# Shaping a nanobody against a HIT domain protein

The starting design was a 121-residue nanobody set against a HIT domain-containing protein from Candidatus Lokiarchaeota, with CDR3 reaching into a pocket and CDR2 and the framework lying alongside. All structures and binding outcomes here were computed, not measured.

Target: MQALGKIEYVQGKKRPDVDCILCAIKDDDKRVINLKYYEDDLIFIILNLYPYNPAHSMIIPNRHIFKFTDLTKDEIQRIFRAVQGLQNLIGDIYNPRGYNIGFNQGNAGASIPHLHCHLVPRYGTELGFIDIVGETRVVPEGLESVKKKLENNIQNFLNKQFFESF

Starting design: QVQLQESGGGLVQPGGSLRLSCAASGRTSSNDLMSWFRQAPGKEREFVAVAPGGGGDTFYADSVQGRFTVSRDDAKNTVYLQMNSLKPEDTAVYYCAIMEPSDVFGYFDYWGQGTQVTVSA

Predicted complex (target, then binder):
């Protein structure tokens, strides 16, 4: 039987070290892989570990909530202003051809119940054909390098979005 | 069902090197995350290094960056941890873990029993 605080954990043969991976990342818990590169009083932002879409990021409310409808006005504004700023930053560094922005909730593809907004840069067919041609490397740049570039530049891009004209 | 067997631990002097191995048996995928964790006496288990599948790049905890190198041999279903410039603070039981891909990483599905690494004069 699961405790109430663990009901959102994916069922199966998994043994969780922490109740919520995203809360653990917010708290800088050393038990988890932590690719966080921004945080403030309402949100934090992490880099996706999987290599197929460079700079694929997740913008996450600090509160442990599960549904898009649980977001407050301030959280909605903070999340989407962060998406605006981050999209400009990623565009400046990587010049993707487009973006997918959205939430997976519940059994519609979320592996973690804690609500998270995906920002997925898209680079076209080259990334798809890398898997067909190559047997190994599909990411042109290492995760540590991507994380440092985003981390070092993100504050300037977010300040423009957060502090302009309200 | 996946089973993991670590090997290569031992006693080493400060500044020395060790190479850990973890052989996976059972059904695995080249797209799985293969990772190393460690637990020192009296402390919680902590992340050390991860080797993503699918040609992804490696990632390390700050405490081992530049000293440890994780690698994998998918033909042998084996992940390795090369540990250089070892310090007494690296003394721990080292665990190998595997996670299936997901939209958010960090819940590892399978764990080994661990191998002891001791760094002392």
């Amino acid at each position: 039987m699961q405790a109430l605080g663990k009901i959102e954990y994916v069922q199966g043969k998994k043994r969780p070290d922490v109740d919520c991976i995203l809360c653990a990342i917010k708290d800088d818990d050393k038990r988890v892989i932590n690719l966080k590169y921004y945080e403030d009083d309402l949100i934090f932002i992490i880099l996706n570990l999987y290599p197929y879409n460079p700079a694929h990021s997740m913008i996450i409310p600090n509160r442990h909530i599960f549904k898009f409808t649980d977001l407050t006005k301030d959280e909605i504004q903070r999340i989407f202003r962060a998406v605006q700023g981050l999209q400009n930053l990623i565009g400046d560094i990587y010049n993707p051809r487009g973006y997918n922005i959205g939430f997976n909730q519940g059994n519609a593809g979320a592996s973690i119940p804690h609500l998270h907004c995906h920002l997925v840069p898209r680079y076209g067919t080259e990334l798809g054909f890398i898997d067909i041609v190559g047997e190994t490397r599909v990411v042109p740049e290492g995760l540590e390098s991507v994380k440092k570039k985003l981390e070092n530049n993100i504050q300037n891009f977010l300040n423009k979005q957060f502090f302009e004209s309200f | 069902q996946v089973q993991l067997q670590e090997s290569g631990g031992g006693l080493v002097q400060p500044g020395g090197s060790l190479r850990l191995s973890c052989a996976a048996s059972g059904r695995t995928s080249s797209n799985d995350l293969m990772s190393w964790f460690r637990q020192a006496p009296g402390k919680e288990r902590e992340f050390v290094a991860v080797a993503p599948g699918g040609g992804g790049d490696t990632f390390y905890a700050d405490s081992v960056q530049g000293r440890f190198t994780v690698s994998r041999d998918d033909a042998k279903n084996t992940v390795y941890l090369q540990m250089n410039s070892l310090k007494p603070e690296d003394t721990a039981v080292y665990y190998c873990a595997i996670m299936e891909p997901s939209d958010v990483f960090g819940y590892f599905d399978y764990w080994g029993q661990g191998t002891q690494v001791t760094v002392s004069a």

Numbering is sequential along each chain, and residues belong to the binder unless marked as the target's. D103 hydrogen-bonded to target S111, H116 and H118, while V104 lay against target M58 and I112. F47, V50, F59, F105 and F108 surrounded target I33. E44 and R45 formed salt bridges with target R31 and D17, respectively.

## 1. N31->E, F105->P, D109->I

F105 rested on target I33, L35, N48 and L49; N31 and D109 made only glancing contact. The predicted call was greatly reduced binding. No reliable pose emerged, so the cause remained open.

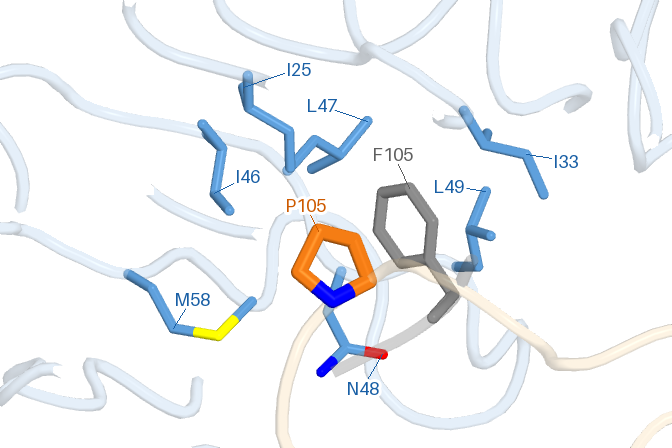
F105->P near target I33 and L49, with the old side chain gray, the new one orange and target residues blue. Throughout, dashed lines are the polar contacts of just the one model drawn; the text counts only contacts that most of the models share.

## 2. L33->I, S102->L, F105->R

L33 and F105 shared target L49, and S102 grazed target Y50 and S111. The candidate was flagged for a large predicted affinity loss. It could not be placed confidently, perhaps because arginine brought charge onto a hydrophobic patch.

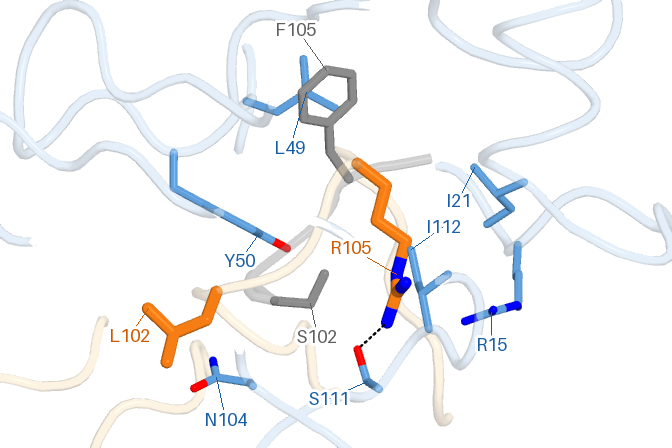
F105->R and S102->L near target L49, Y50 and S111.

## 3. G106->D, Y107->R, D109->T

Y107 lay against target Y9, P16, I21 and I112, whereas G106 and D109 were peripheral. Against the target, the modelled variant performed far worse than the current lead. Its pose was uncertain; new charges beside nonpolar residues may have contributed.

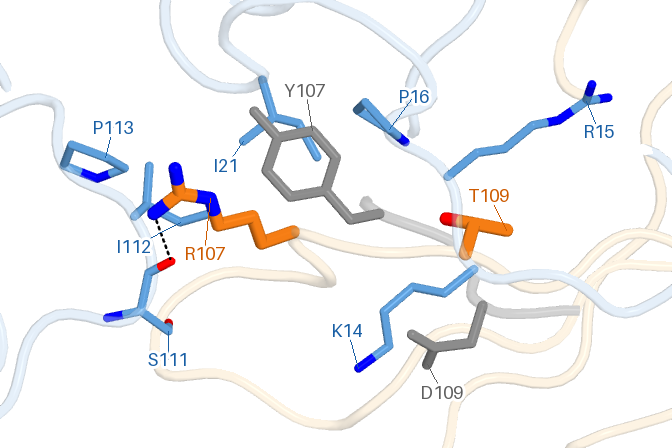
Y107->R and D109->T near target K14, P16 and I21.

## 4. G55->D, T58->S, S102->D

G55 brushed target V138, S102 brushed target Y50 and S111, and T58 had no lasting partner. Compared with the current lead, the replacements were predicted to reduce affinity sharply. No dependable pose resulted, and those sparse contacts did not explain the loss.

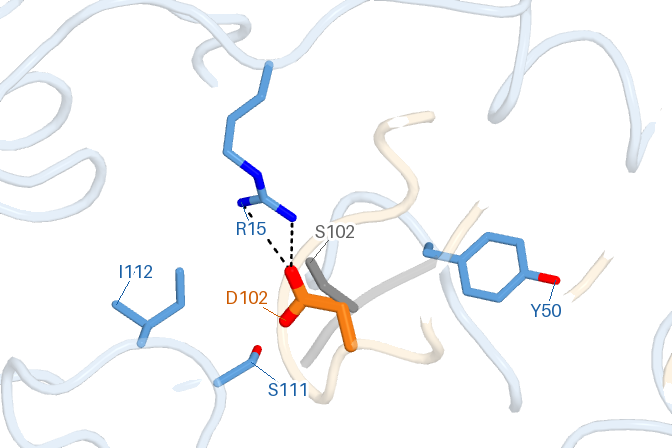
S102->D near target Y50 and S111.

## 5. D57->Q, F59->W, Y107->F

D57 touched target G142, F59 covered target I33 through L35, and Y107 hydrogen-bonded to the target D19 backbone. The modelled interface was plausibly far less stable. Without a trustworthy pose, tryptophan's bulk and the missing tyrosine hydroxyl were only suspects.

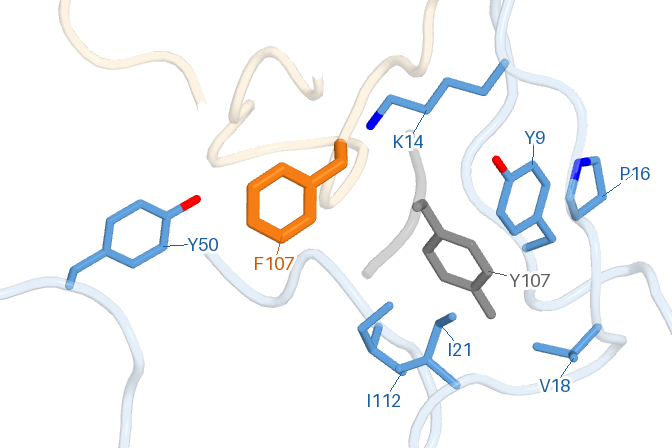
Y107->F, overlaid on the earlier pose, near target P16 and I21.

## 6. N31->E, P52->I, V104->I

N31 grazed target Y52, P52 met target L49, and V104 occupied the pocket at target M58, I112 and H116. The computed verdict was improved binding, making this the current lead.

E31 hydrogen-bonded to target Y52, and I52 reached target Y50 and L143. I104 kept only light contacts, while F105 took over the pocket. The new bond and rearranged hydrophobic packing may have helped, though no replacement was tested alone.

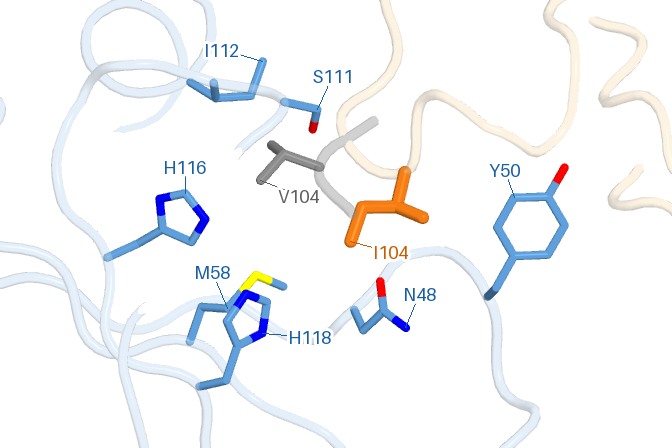
V104->I near target M58, I112 and H116.

## 7. I52->S, G55->D, Y107->L

I52 bridged target Y50 and L143, G55 skimmed target V139, and Y107 covered target P16, I21 and I112. The predicted call was much weaker binding. In a shifted pose, L107 still found partners, but S52 and D55 had none. Serine was probably too small and polar to stand in for isoleucine.

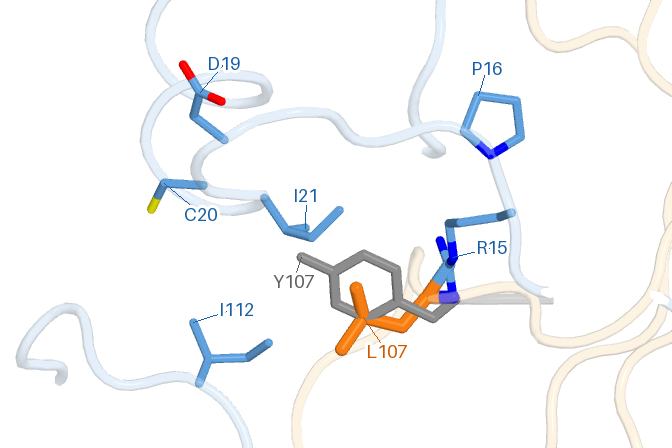
Y107->L near target R15, I21 and I112.

## 8. F59->K, P101->W, Y107->M

F59 lay on target I33 through L35 and K147, P101 on target Y50, and Y107 on target P16, I21 and I112. The prediction flagged a large affinity loss. The nanobody docked differently, with K59 at target L4, W101 at target S111 and M107 at target G12 and K13. Removing two aromatic anchors may have undone the original fit.

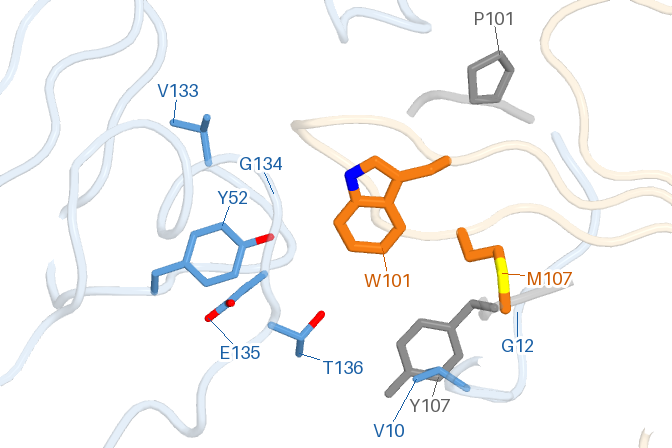
Y107->M and P101->W near target G12 and Y52, with the old binder overlaid on the new pose.

## 9. L33->I

L33 sat against target L49 and Y50. The modelled variant performed about on par with the current lead, which was retained. I33 kept both contacts, suggesting that either aliphatic shape fitted.

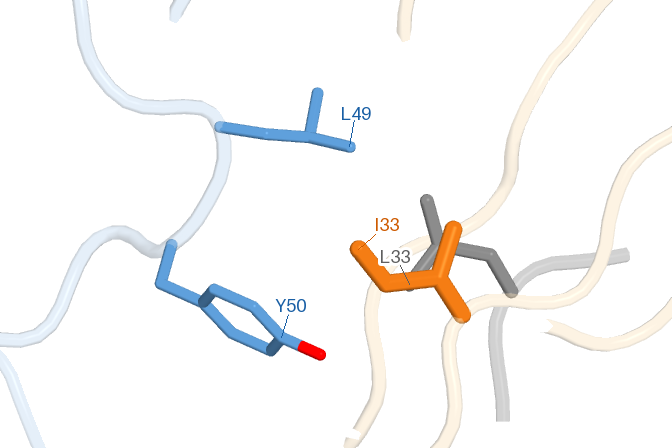
L33->I beside target L49 and Y50.

## 10. I52->R, F108->Y, D109->I

I52 contacted target Y50 and L143, F108 touched target I33, and D109 formed a salt bridge with target K13. Relative to the current lead, the candidate was predicted to lose much affinity. No convincing pose appeared; charged arginine may have suited the hydrophobic surroundings of position 52 poorly.

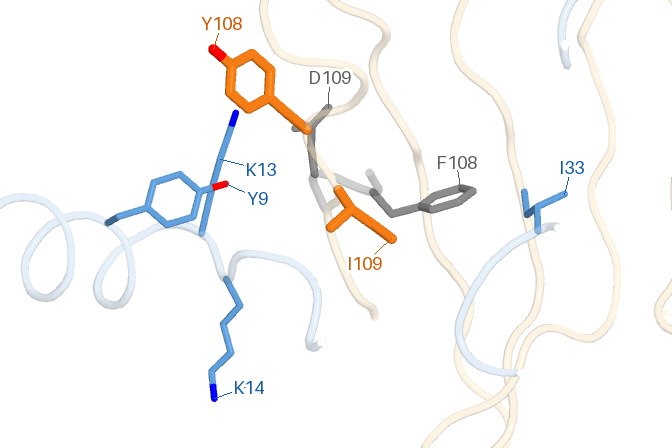
F108->Y and D109->I, overlaid on the earlier pose, near target K13 and I33.

## 11. F59->Y, F105->L, Y110->D

F59 covered the target I33 patch, F105 filled the pocket around target I21, L22 and M58, and Y110 grazed target K13. The interface was predicted to be far less stable. Its geometry was unresolved, but leucine may have underfilled the pocket, or the added hydroxyl at 59 fitted badly.

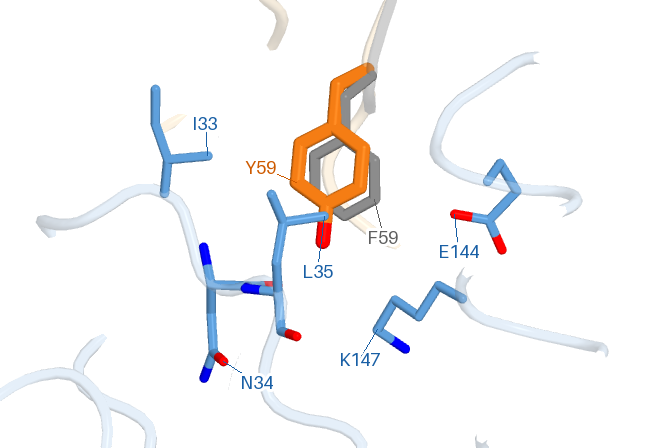
F59->Y, overlaid on the earlier pose, near target I33, N34 and L35.

## 12. D57->T, S102->G, F105->P

D57 contacted target G142 and L143, S102 had no steady partner, and F105 held the pocket. The verdict was improved predicted binding, and all three replacements were carried forward.

The pose shifted: T57 met target P51 and L143, the G102 backbone hydrogen-bonded to target Y50, and P105 rested on target L49. Flexible glycine and rigid proline may together have reshaped CDR3. The same proline had appeared in candidate 1, so its effect probably depended on the surrounding sequence.

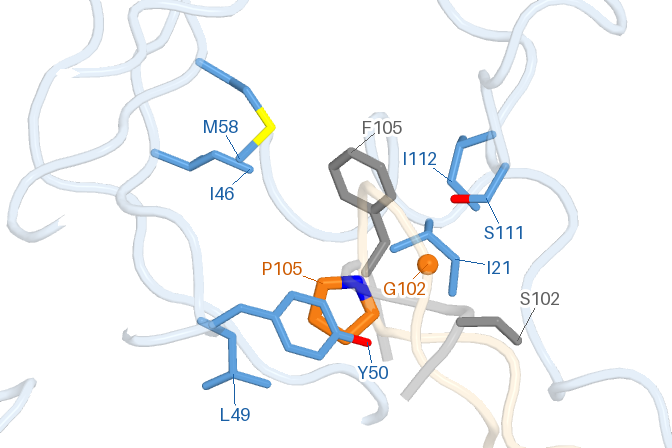
F105->P and S102->G near target L49, Y50 and M58.

## 13. D109->I

D109 lay against target K13 in a salt bridge. The predicted call was enhanced binding, and the candidate became the current lead.

I109 touched target P16 and made a backbone-to-backbone hydrogen bond with target K14, while E100 took over the salt bridge. This lone replacement apparently added nonpolar contact without sacrificing the charge pair. The losses in candidates 1 and 10 may therefore have come from its companions.

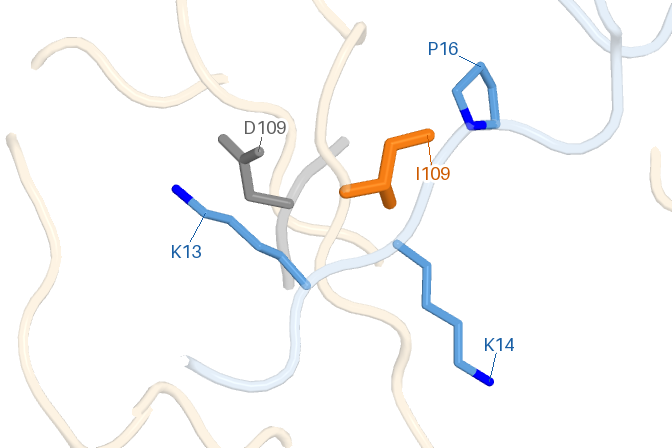
D109->I beside target K13, K14 and P16.

## 14. T58->R, G106->S, F108->I

T58 skimmed target L143 and E144, G106 skimmed target P16 and I21, and F108 leaned on target K13 and R15. The candidate drew a flag for predicted affinity loss. S106 gained packing against target I21, but R58 and I108 made only faint contact, and G102 lost its hydrogen bond. A flat ring probably suited those long target side chains better.

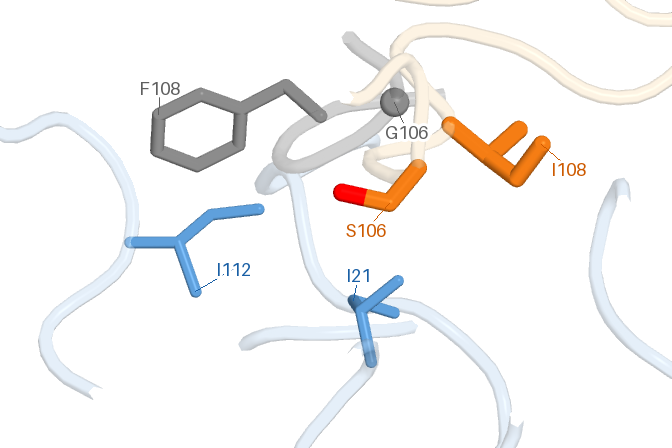
F108->I and G106->S near target I21 and I112, with the old binder overlaid on the new pose.

## 15. D103->Q, I104->W, Y110->Q

D103 hydrogen-bonded to target N104, S111, H116 and H118. I104 by now filled the hydrophobic pocket, and Y110 touched target G12 and K13. The modelled variant performed far worse than the current lead.

The pose shifted, neither glutamine held a contact, and W104 moved to target I33, N48 and L49. Tryptophan was likely too large for the pocket, and glutamine a poor match for the polar cluster.

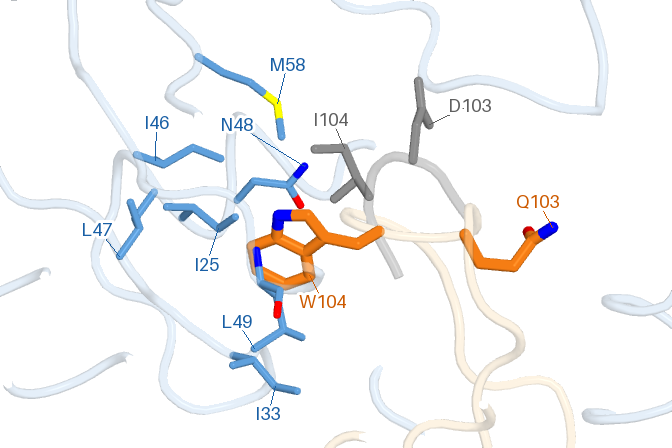
I104->W and D103->Q near target I33, N48 and L49.

## 16. T57->N, F59->Y, I104->L

T57 met target P51 and L143, F59 spanned the target I33 and L143 patches, and I104 contacted target I21, L22, M58, I112 and H116. Compared with the current lead, these replacements were predicted to cut affinity severely.

N57 loosened, Y59 stayed on the target I33 patch, and L104 retained only target I112. Isoleucine's branching may have fitted the pocket better, though the other replacements could also have mattered.

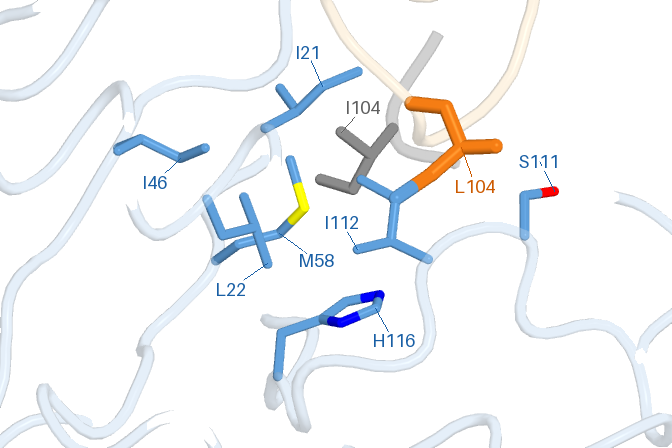
I104->L near target I21, M58 and I112.

## 17. E31->L, P101->T, D103->Q

E31 and P101 only brushed target Y50, while D103 held its network around target H116 and H118. The computed interface was plausibly much less stable. The pose shifted, and none of the new residues kept a steady contact. As in candidate 15, longer, neutral glutamine apparently could not replace the compact carboxylate.

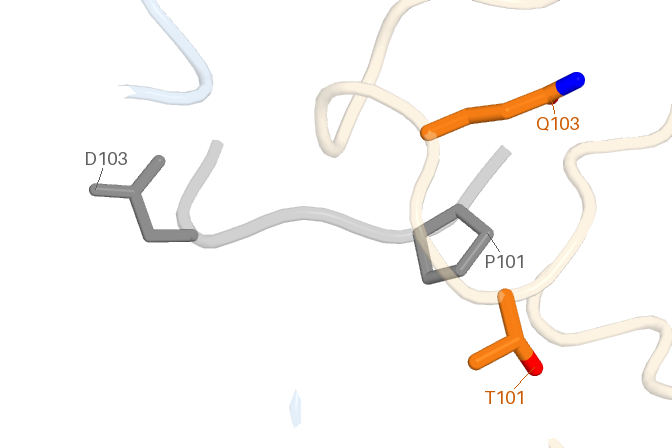
D103->Q and P101->T, with the old binder overlaid on the new pose.

## The final design and what the predictions favored

Candidate 13 was best overall, with a confidently modelled interface and far better predicted binding than the start. It carried N31->E, P52->I, D57->T, S102->G, V104->I, F105->P and D109->I.

Final design: QVQLQESGGGLVQPGGSLRLSCAASGRTSSEDLMSWFRQAPGKEREFVAVAIGGGGTTFYADSVQGRFTVSRDDAKNTVYLQMNSLKPEDTAVYYCAIMEPGDIPGYFIYWGQGTQVTVSA

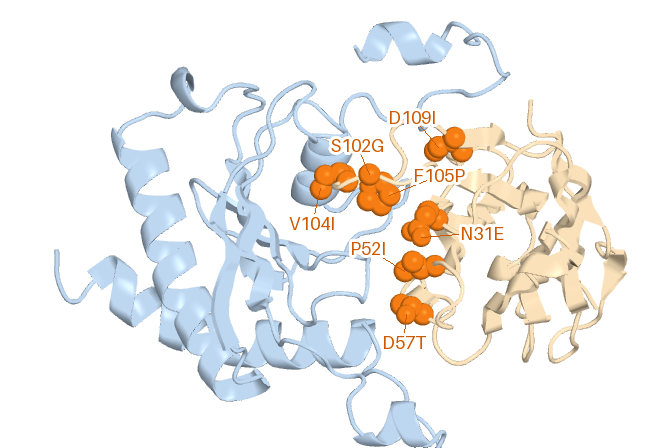
The final complex, with the target pale blue, the binder pale orange and the changed side chains as orange spheres.

The predictions favored aspartate at 103 for target S111, H116 and H118, beside isoleucine at 104 for the hydrophobic pocket, with G102 and P105 flanking them. They also favored aromatics at 107, 108 and 110 and isoleucine at 109 along the target loop from G12 to P16. Only I109 had its benefit isolated.

Elsewhere, the preferred design had hydrophobic I52 on target L49 and Y50, compact T57 and aromatic F59 near target L143, nonpolar cover over target I33, and salt bridges from E44, R45 and E100. Judging from combined replacements, the predictions favored avoiding glutamine at 103, leucine or tryptophan at 104, polar or charged residues at 52, and departures from F59 and Y107.